Interviewer: How does a nanobody grip loops that mix exposed aromatic rings with hydroxyl groups and charges? That is the problem at this site on an amidase from Pseudonocardiaceae.

The target sequence: MRIAITLAAAAIALSACGMPDQDSDQGADGSPQAAPTTETTTSAPATAQTTEKPRSTPSAGTKQVRIVDFVFEPGDITVPVGTTVVWQQLDDSTHTVDFDDGEKSGDMAKGDTYRHTFDTPGKYPYLCFYHPRMTGTVTVTG

The starting nanobody: QVQLQESGGGLVQPGGSLRLSCAASGTLSVLIAAGWYRQAPGKERELVASIAIDGRTRYAESVEGRFTISRDNVKNTLYLQMNSLKPEDTAMYYCRDFTRGSWGQGTQVTVSS

Predicted structure:
Amino acid sequence: MRIAITLAAAAIALSACGMPDQDSDQGADGSPQAAPTTETTTSAPATAQTTEKPRSTPSAGTKQVRIVDFVFEPGDITVPVGTTVVWQQLDDSTHTVDFDDGEKSGDMAKGDTYRHTFDTPGKYPYLCFYHPRMTGTVTVTG
Amino acid sequence: QVQLQESGGGLVQPGGSLRLSCAASGTLSVLIAAGWYRQAPGKERELVASIAIDGRTRYAESVEGRFTISRDNVKNTLYLQMNSLKPEDTAMYYCRDFTRGSWGQGTQVTVSS
Repeated sequence: MRIAITLAAAAIALSACGMPDQDSDQGADGSPQAAPTTETTTSAPATAQTTEKPRSTPSAGTKQVRIVDFVFEPGDITVPVGTTVVWQQLDDSTHTVDFDDGEKSGDMAKGDTYRHTFDTPGKYPYLCFYHPRMTGTVTVTG
Repeated sequence: QVQLQESGGGLVQPGGSLRLSCAASGTLSVLIAAGWYRQAPGKERELVASIAIDGRTRYAESVEGRFTISRDNVKNTLYLQMNSLKPEDTAMYYCRDFTRGSWGQGTQVTVSS
């Protein structure tokens, strides 16, 4: 007698949170198979995220910095006060964003992001703790 | 590619000490920025100690004052001296190269009376 214990792990149903949205309108009265293609419209997900982008003014917007190939790119940036800077970690190595004033991201693995909003004008140099030749500067004007 | 080999784990009584070693080999096998992680059963892997390319170190709060990370760049080896060991330090310990992202296969540390 063999006991095949099936690992029922496959039920990680992520996503699919379709949304509380919208349906409604389809006069689908019972003939479902009209064409699945009709629904490719389900790109709806983009809808929820799209509302974010153009709503802010340029001066209070967001600036991206990539962490890639052991550099911060761009390494030196100038932004107005109120800007949120977003670092995106794209390296397999471990990196940090450590500012001279003590603000720090903590360890960042590939895929992590770190955000910081600068509310006071000034120069804010930073580096990676593990690779101190990886340096950058945020200059905040205002 | 860097190959990492940990050693030095074992069974020890509370209050005892162990020294873990992580030897790196392969092309360009210098361990410069690196760290030790541990994973206890049922827990996520956590950083225990790390050393930056310029020699600065960081430690998890739970081990500070008891553990010391160091490296020997001539032997291309990373060490973790673990003193005053507690049962809570029982875990598989892994070293990681922070330049290439490589992991070793781990060495078991068991602290038990």

Designer: It has to cover the rings while compensating polar groups for the water they lose. All structures and binding outcomes here are computed predictions, not measurements. Numbering runs sequentially along each chain, without an antibody scheme, and mutations are always in the binder.

Interviewer: What does R58M do in CDR2?

Designer: The starting design has no reliable pose, so R58 has no assignable contacts. The mutation is predicted to weaken binding. This variant cannot be placed either, leaving the cause unclear.

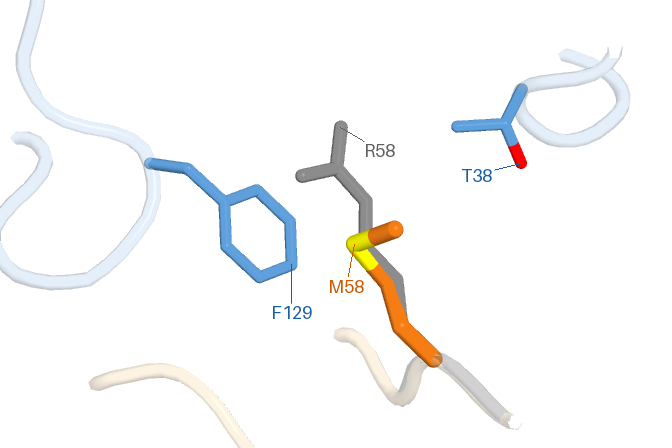
R58M near target T38 and F129, with the old side chain gray, the new one orange and target residues blue. The close-ups each come from a single predicted structure, whose polar contacts are dashed; the description keeps to bonds found in a majority of the models.

Interviewer: And R96K, in CDR3?

Designer: R96 likewise has no known partner. Predicted binding is stronger, and this variant becomes the incumbent. A definite pose emerges, with K96 hydrogen-bonding to target T94. Lysine's compact tip may fit better than arginine's broad one.

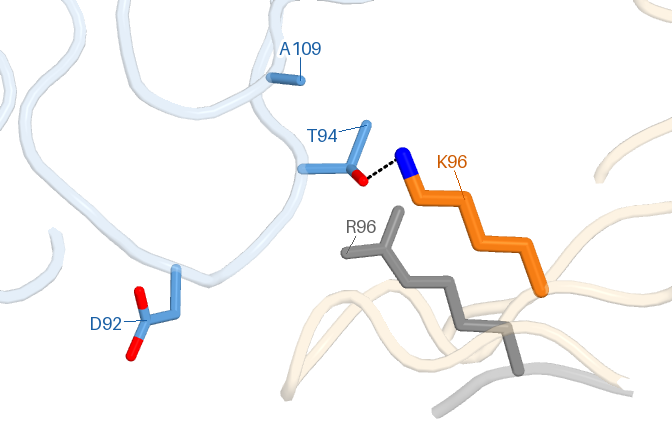
R96K with target D92, T94 and A109.

Interviewer: What about adding I53T in CDR2?

Designer: I53 rests against target H131 and P132 and shares a backbone hydrogen bond with target Y130. The modelled interaction gets weaker, and the pose becomes uncertain. In this background, the larger nonpolar side chain may help seat the loop.

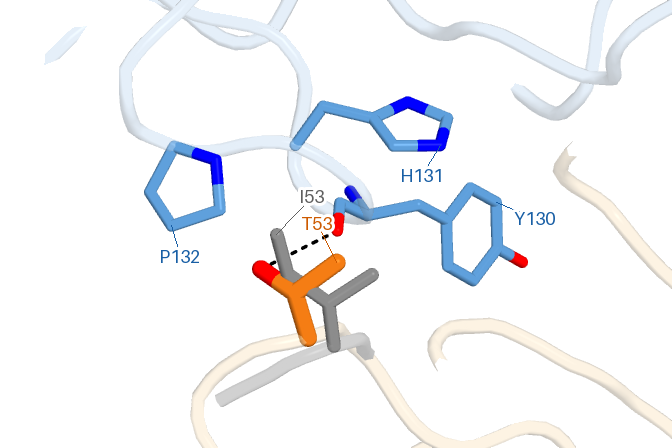
I53T with target Y130, H131 and P132.

Interviewer: How does R58P fare?

Designer: In the incumbent, R58 forms a salt bridge with target D98 and lies against target F129 and K104, despite the lysine's like charge. Predicted binding is far weaker, with no dependable pose. Proline removes the charge and may also distort the backbone.

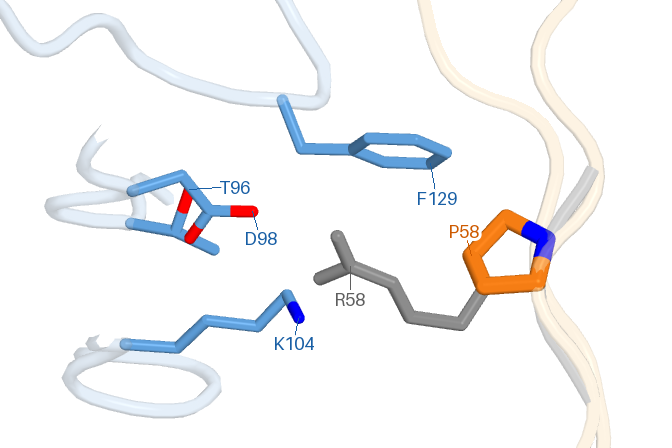
R58P with target D98, K104 and F129.

Interviewer: And an aromatic there, R58Y?

Designer: This replaces the same partner of target D98 and F129, and is predicted to impair binding severely. Placement is unresolved. A ring could cover a phenylalanine, but presumably cannot make up for the salt bridge.

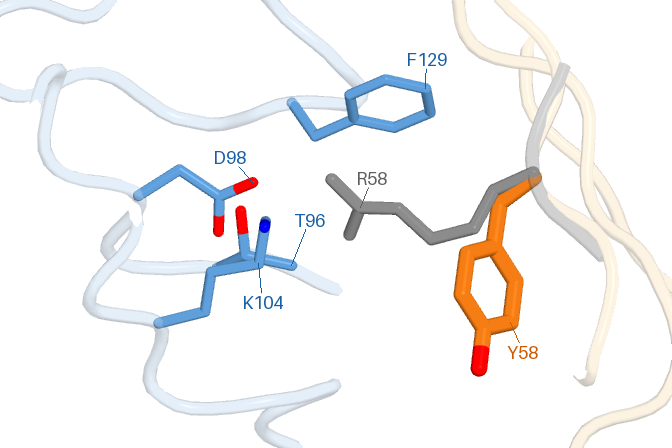
R58Y with target D98, K104 and F129.

Interviewer: What happens with I51V+I53N+R58I?

Designer: Within CDR2, I51 grazes target Y130, I53 meets target H131 and P132, and R58 pairs with target D98. The modelled interaction gets much weaker, without a clear pose. Losing arginine is a plausible cause, though the mutations cannot be separated.

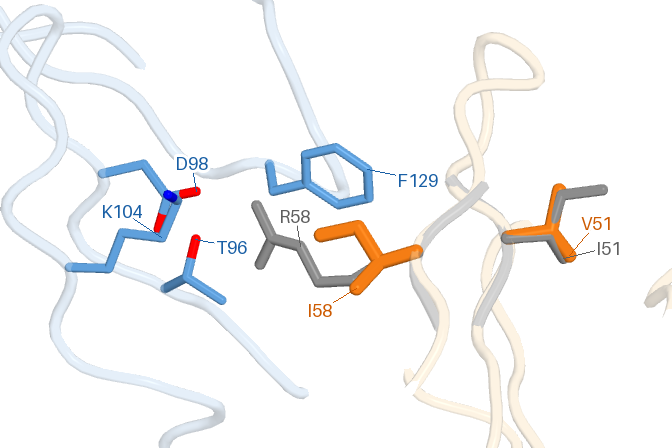
R58I and I51V with target D98, K104 and F129.

Interviewer: What about R58L alone?

Designer: Arginine offers both charge to target D98 and packing to target F129. Predicted binding falls sharply, and no trustworthy pose remains. Leucine could supply only packing, which suggests that hydrophobic bulk is insufficient here.

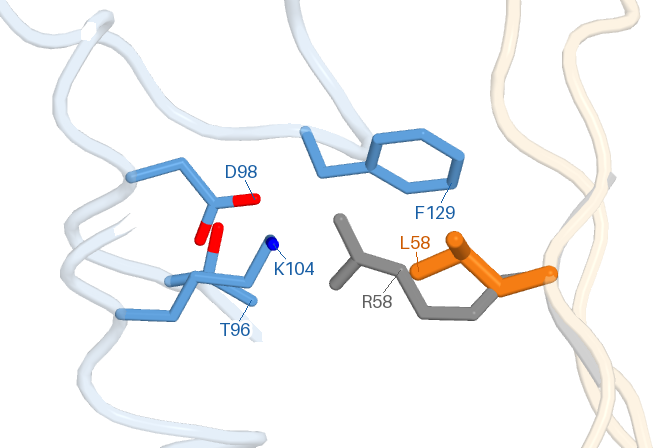
R58L with target D98, K104 and F129.

Interviewer: In CDR3, what does F98L+G101Y do?

Designer: Binder F98 contacts target T94 and Y130, bonding backbone to backbone with the threonine, while G101 skims target D92 and S93. The pair is predicted to weaken binding greatly. With no settled pose, lost ring packing and crowding at 101 are both possible.

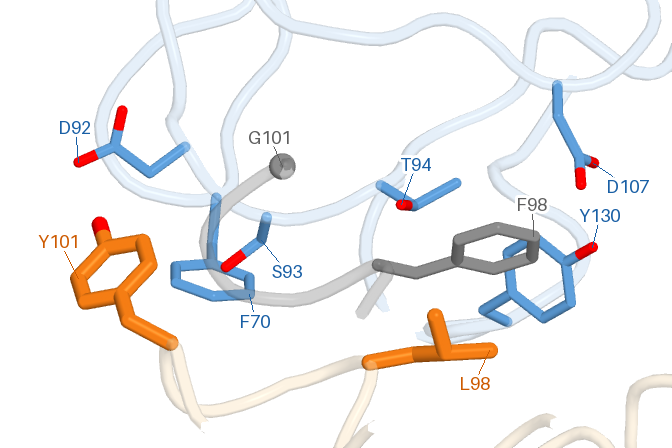
F98L+G101Y with target D92, S93, T94 and Y130.

Interviewer: And I53A+R58N?

Designer: I53 covers target H131 and P132, and R58 bridges to target D98. Predicted binding is much weaker, and the binder cannot be placed reliably. Both replacements are shorter and neither is charged, so CDR2 may lose two holds at once.

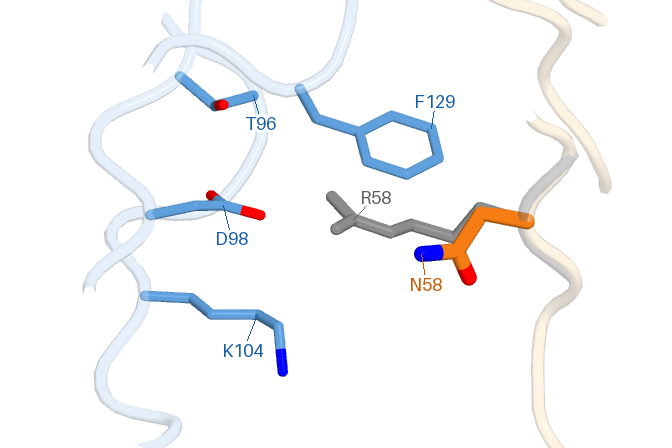
R58N with target D98, K104 and F129.

Interviewer: How about A52V+R56S+G101D?

Designer: In CDR2, A52 nestles against target F129 and Y130, while R56 lies on that phenylalanine and hydrogen-bonds to its backbone. G101 brushes target D92 and S93. The modelled interaction weakens greatly, leaving no credible pose. Valine might crowd the rings, serine might fall short, or aspartate might repel target D92.

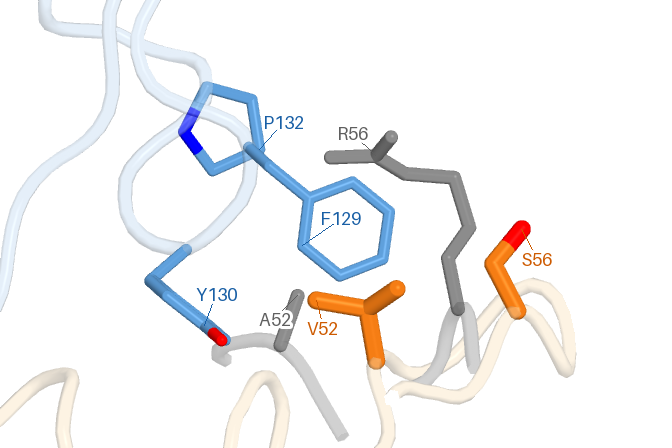
A52V and R56S with target F129, Y130 and P132.

Interviewer: What does R56K do?

Designer: R56 has that packing and hydrogen bond with target F129. Predicted binding is essentially unchanged, so the incumbent stays. Lysine keeps only the packing. The pose shifts, separating I53 and D54 from target P132 and breaking F98's backbone bond to target T94. The contacts don't explain why this costs so little.

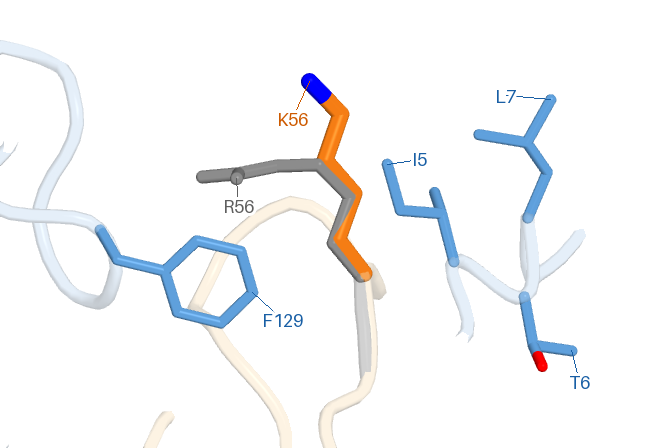
R56K with target I5, T6, L7 and F129.

Interviewer: And F98Q?

Designer: F98 sits against target T94 and Y130, hydrogen-bonding only through its backbone. The mutation is predicted to improve binding and joins R96K in the incumbent. Glutamine preserves those contacts and adds hydrogen bonds to target T94, D107 and Y130, so its amide probably suits this polar patch better. As the pose adjusts, binder A33 reaches target Y130, S50 meets target F129, and T99 gains a backbone hydrogen bond with target S93.

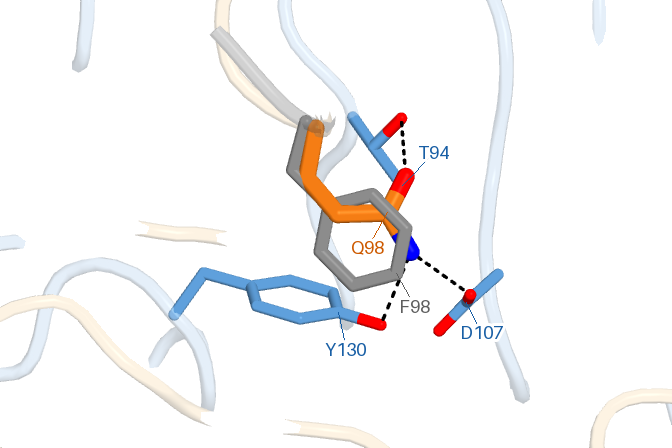
F98Q with target T94, D107 and Y130.

Interviewer: What comes of G101R?

Designer: G101 now only grazes target D92. Predicted binding is weaker. Yet arginine gains a salt bridge to that aspartate and a hydrogen bond to its backbone, and the shifted pose brings I53 against target Y130. These gains don't explain the result; perhaps glycine's flexibility matters more.

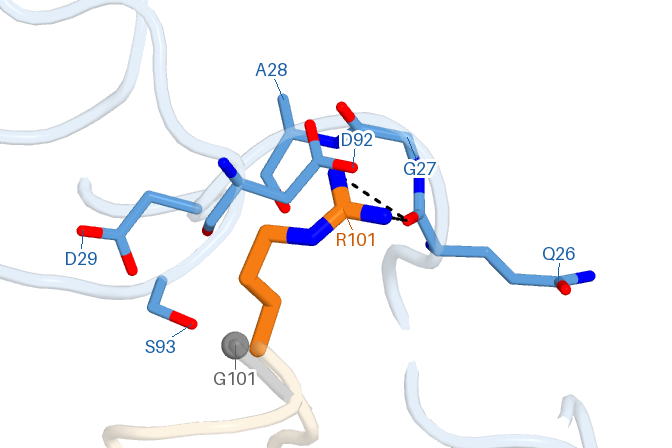
G101R with target D29, D92 and S93.

Interviewer: And T57S+G101E?

Designer: Both contacts are marginal, T57 in CDR2 with target F129 and G101 with target D92. The modelled interaction gets far weaker, and its geometry is uncertain. Glutamate may repel the aspartate, but serine's part is not isolated.

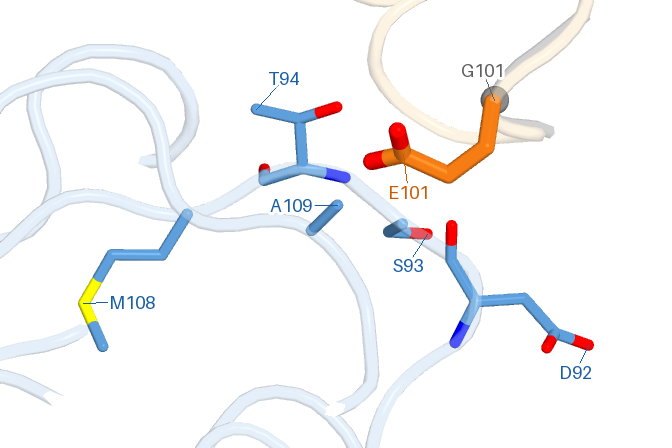
G101E with target D92, S93 and T94.

Interviewer: What about D54N+T99D?

Designer: D54 in CDR2 leans on target P132, and T99 in CDR3 has its backbone bond with target S93. The pair is predicted to strengthen binding, and both are carried forward. Those contacts survive a shift in pose, and D99 adds a hydrogen bond to target H131, although R56 loses its bond to target F129. The new bond may help, as may neutralizing position 54.

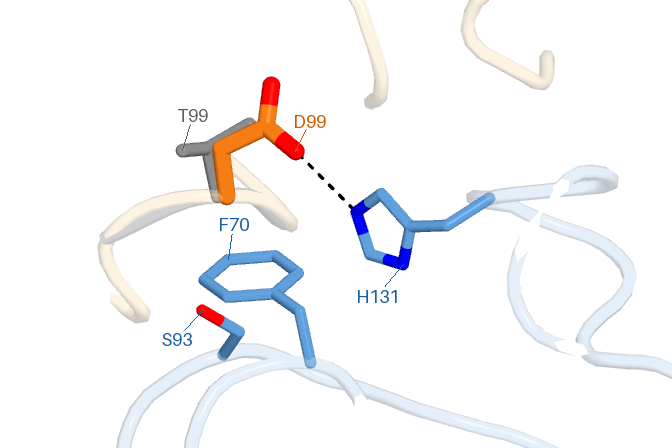
T99D with target F70, S93 and H131.

Interviewer: How does T57L+R58Y+G101N fare?

Designer: T57 and G101 lightly touch target F129 and D92 respectively, while R58 holds target D98. Predicted binding drops steeply, with no convincing pose. That echoes R58Y alone, so the missing salt bridge could be enough to explain it.

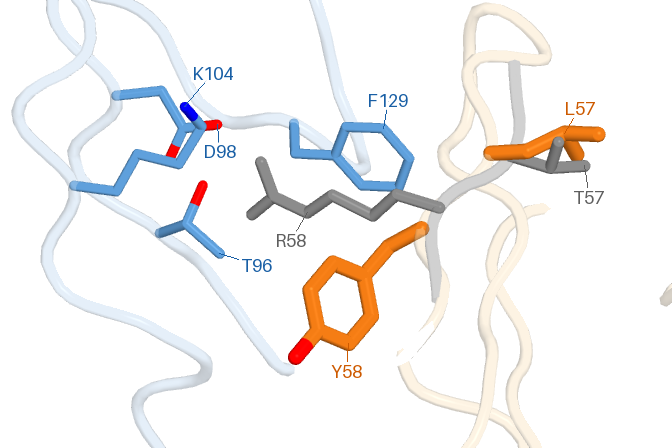
R58Y and T57L with target D98, K104 and F129.

Interviewer: And S50G+I53T+R56N, all in CDR2?

Designer: S50 contacts target F129 and Y130, hydrogen-bonding to the tyrosine. I53 covers target H131 and P132, and R56 rests on target F129. The modelled interaction gets stronger, making this the incumbent. G50 scarcely reaches the rings, N56 still meets target F129, and T53 trades its packing for a side-chain hydrogen bond to target Y130's backbone. Since I53T alone is predicted to impair binding in an earlier background, the surrounding mutations may let threonine find that bond.

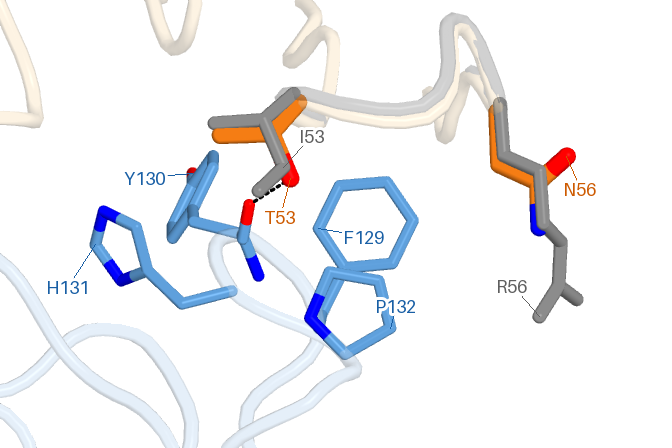
I53T and R56N with target F129, Y130, H131 and P132.

Interviewer: What does G101K do?

Designer: G101 sits at the fringe of target D92 and S93. Lysine is predicted to weaken binding. It settles against the aspartate, but the pose moves and binder K96 loses its bond to target T94. A long side chain here may displace CDR3.

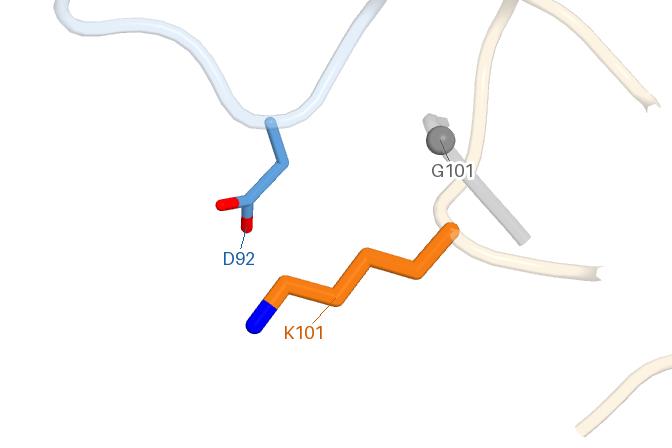
G101K with target D92.

Interviewer: Which design comes out best overall?

Designer: The incumbent carrying S50G+I53T+D54N+R56N+R96K+F98Q+T99D. Its predicted binding is far stronger than the starting design's, and its interface is modelled with confidence.

Its sequence: QVQLQESGGGLVQPGGSLRLSCAASGTLSVLIAAGWYRQAPGKERELVAGIATNGNTRYAESVEGRFTISRDNVKNTLYLQMNSLKPEDTAMYYCKDQDRGSWGQGTQVTVSS

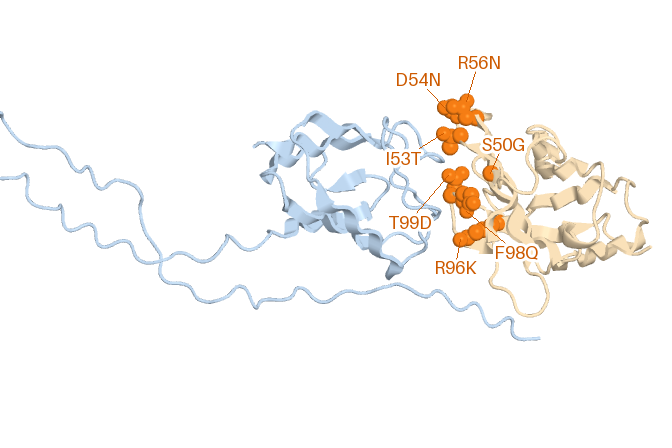
The final complex, with the target pale blue, the binder pale orange and mutated side chains as orange spheres.

Interviewer: So what does this target want from a binder?

Designer: The predictions favor arginine at binder position 58, pairing with target D98. Around target F129 and Y130, they favor compact residues: A33, A52 and N56 for packing, and T53 for hydrogen bonding, at least alongside G50, N54 and N56. In CDR3 they favor polar partners: K96 for target T94, Q98 for target T94 and Y130, and D99 for target S93 and H131. Binder N54 covers target P132, and framework Y37 hydrogen-bonds to target D107.

They argue against replacing binder R58 or enlarging G101. Every variant doing either has weaker predicted binding, even one that gains a salt bridge.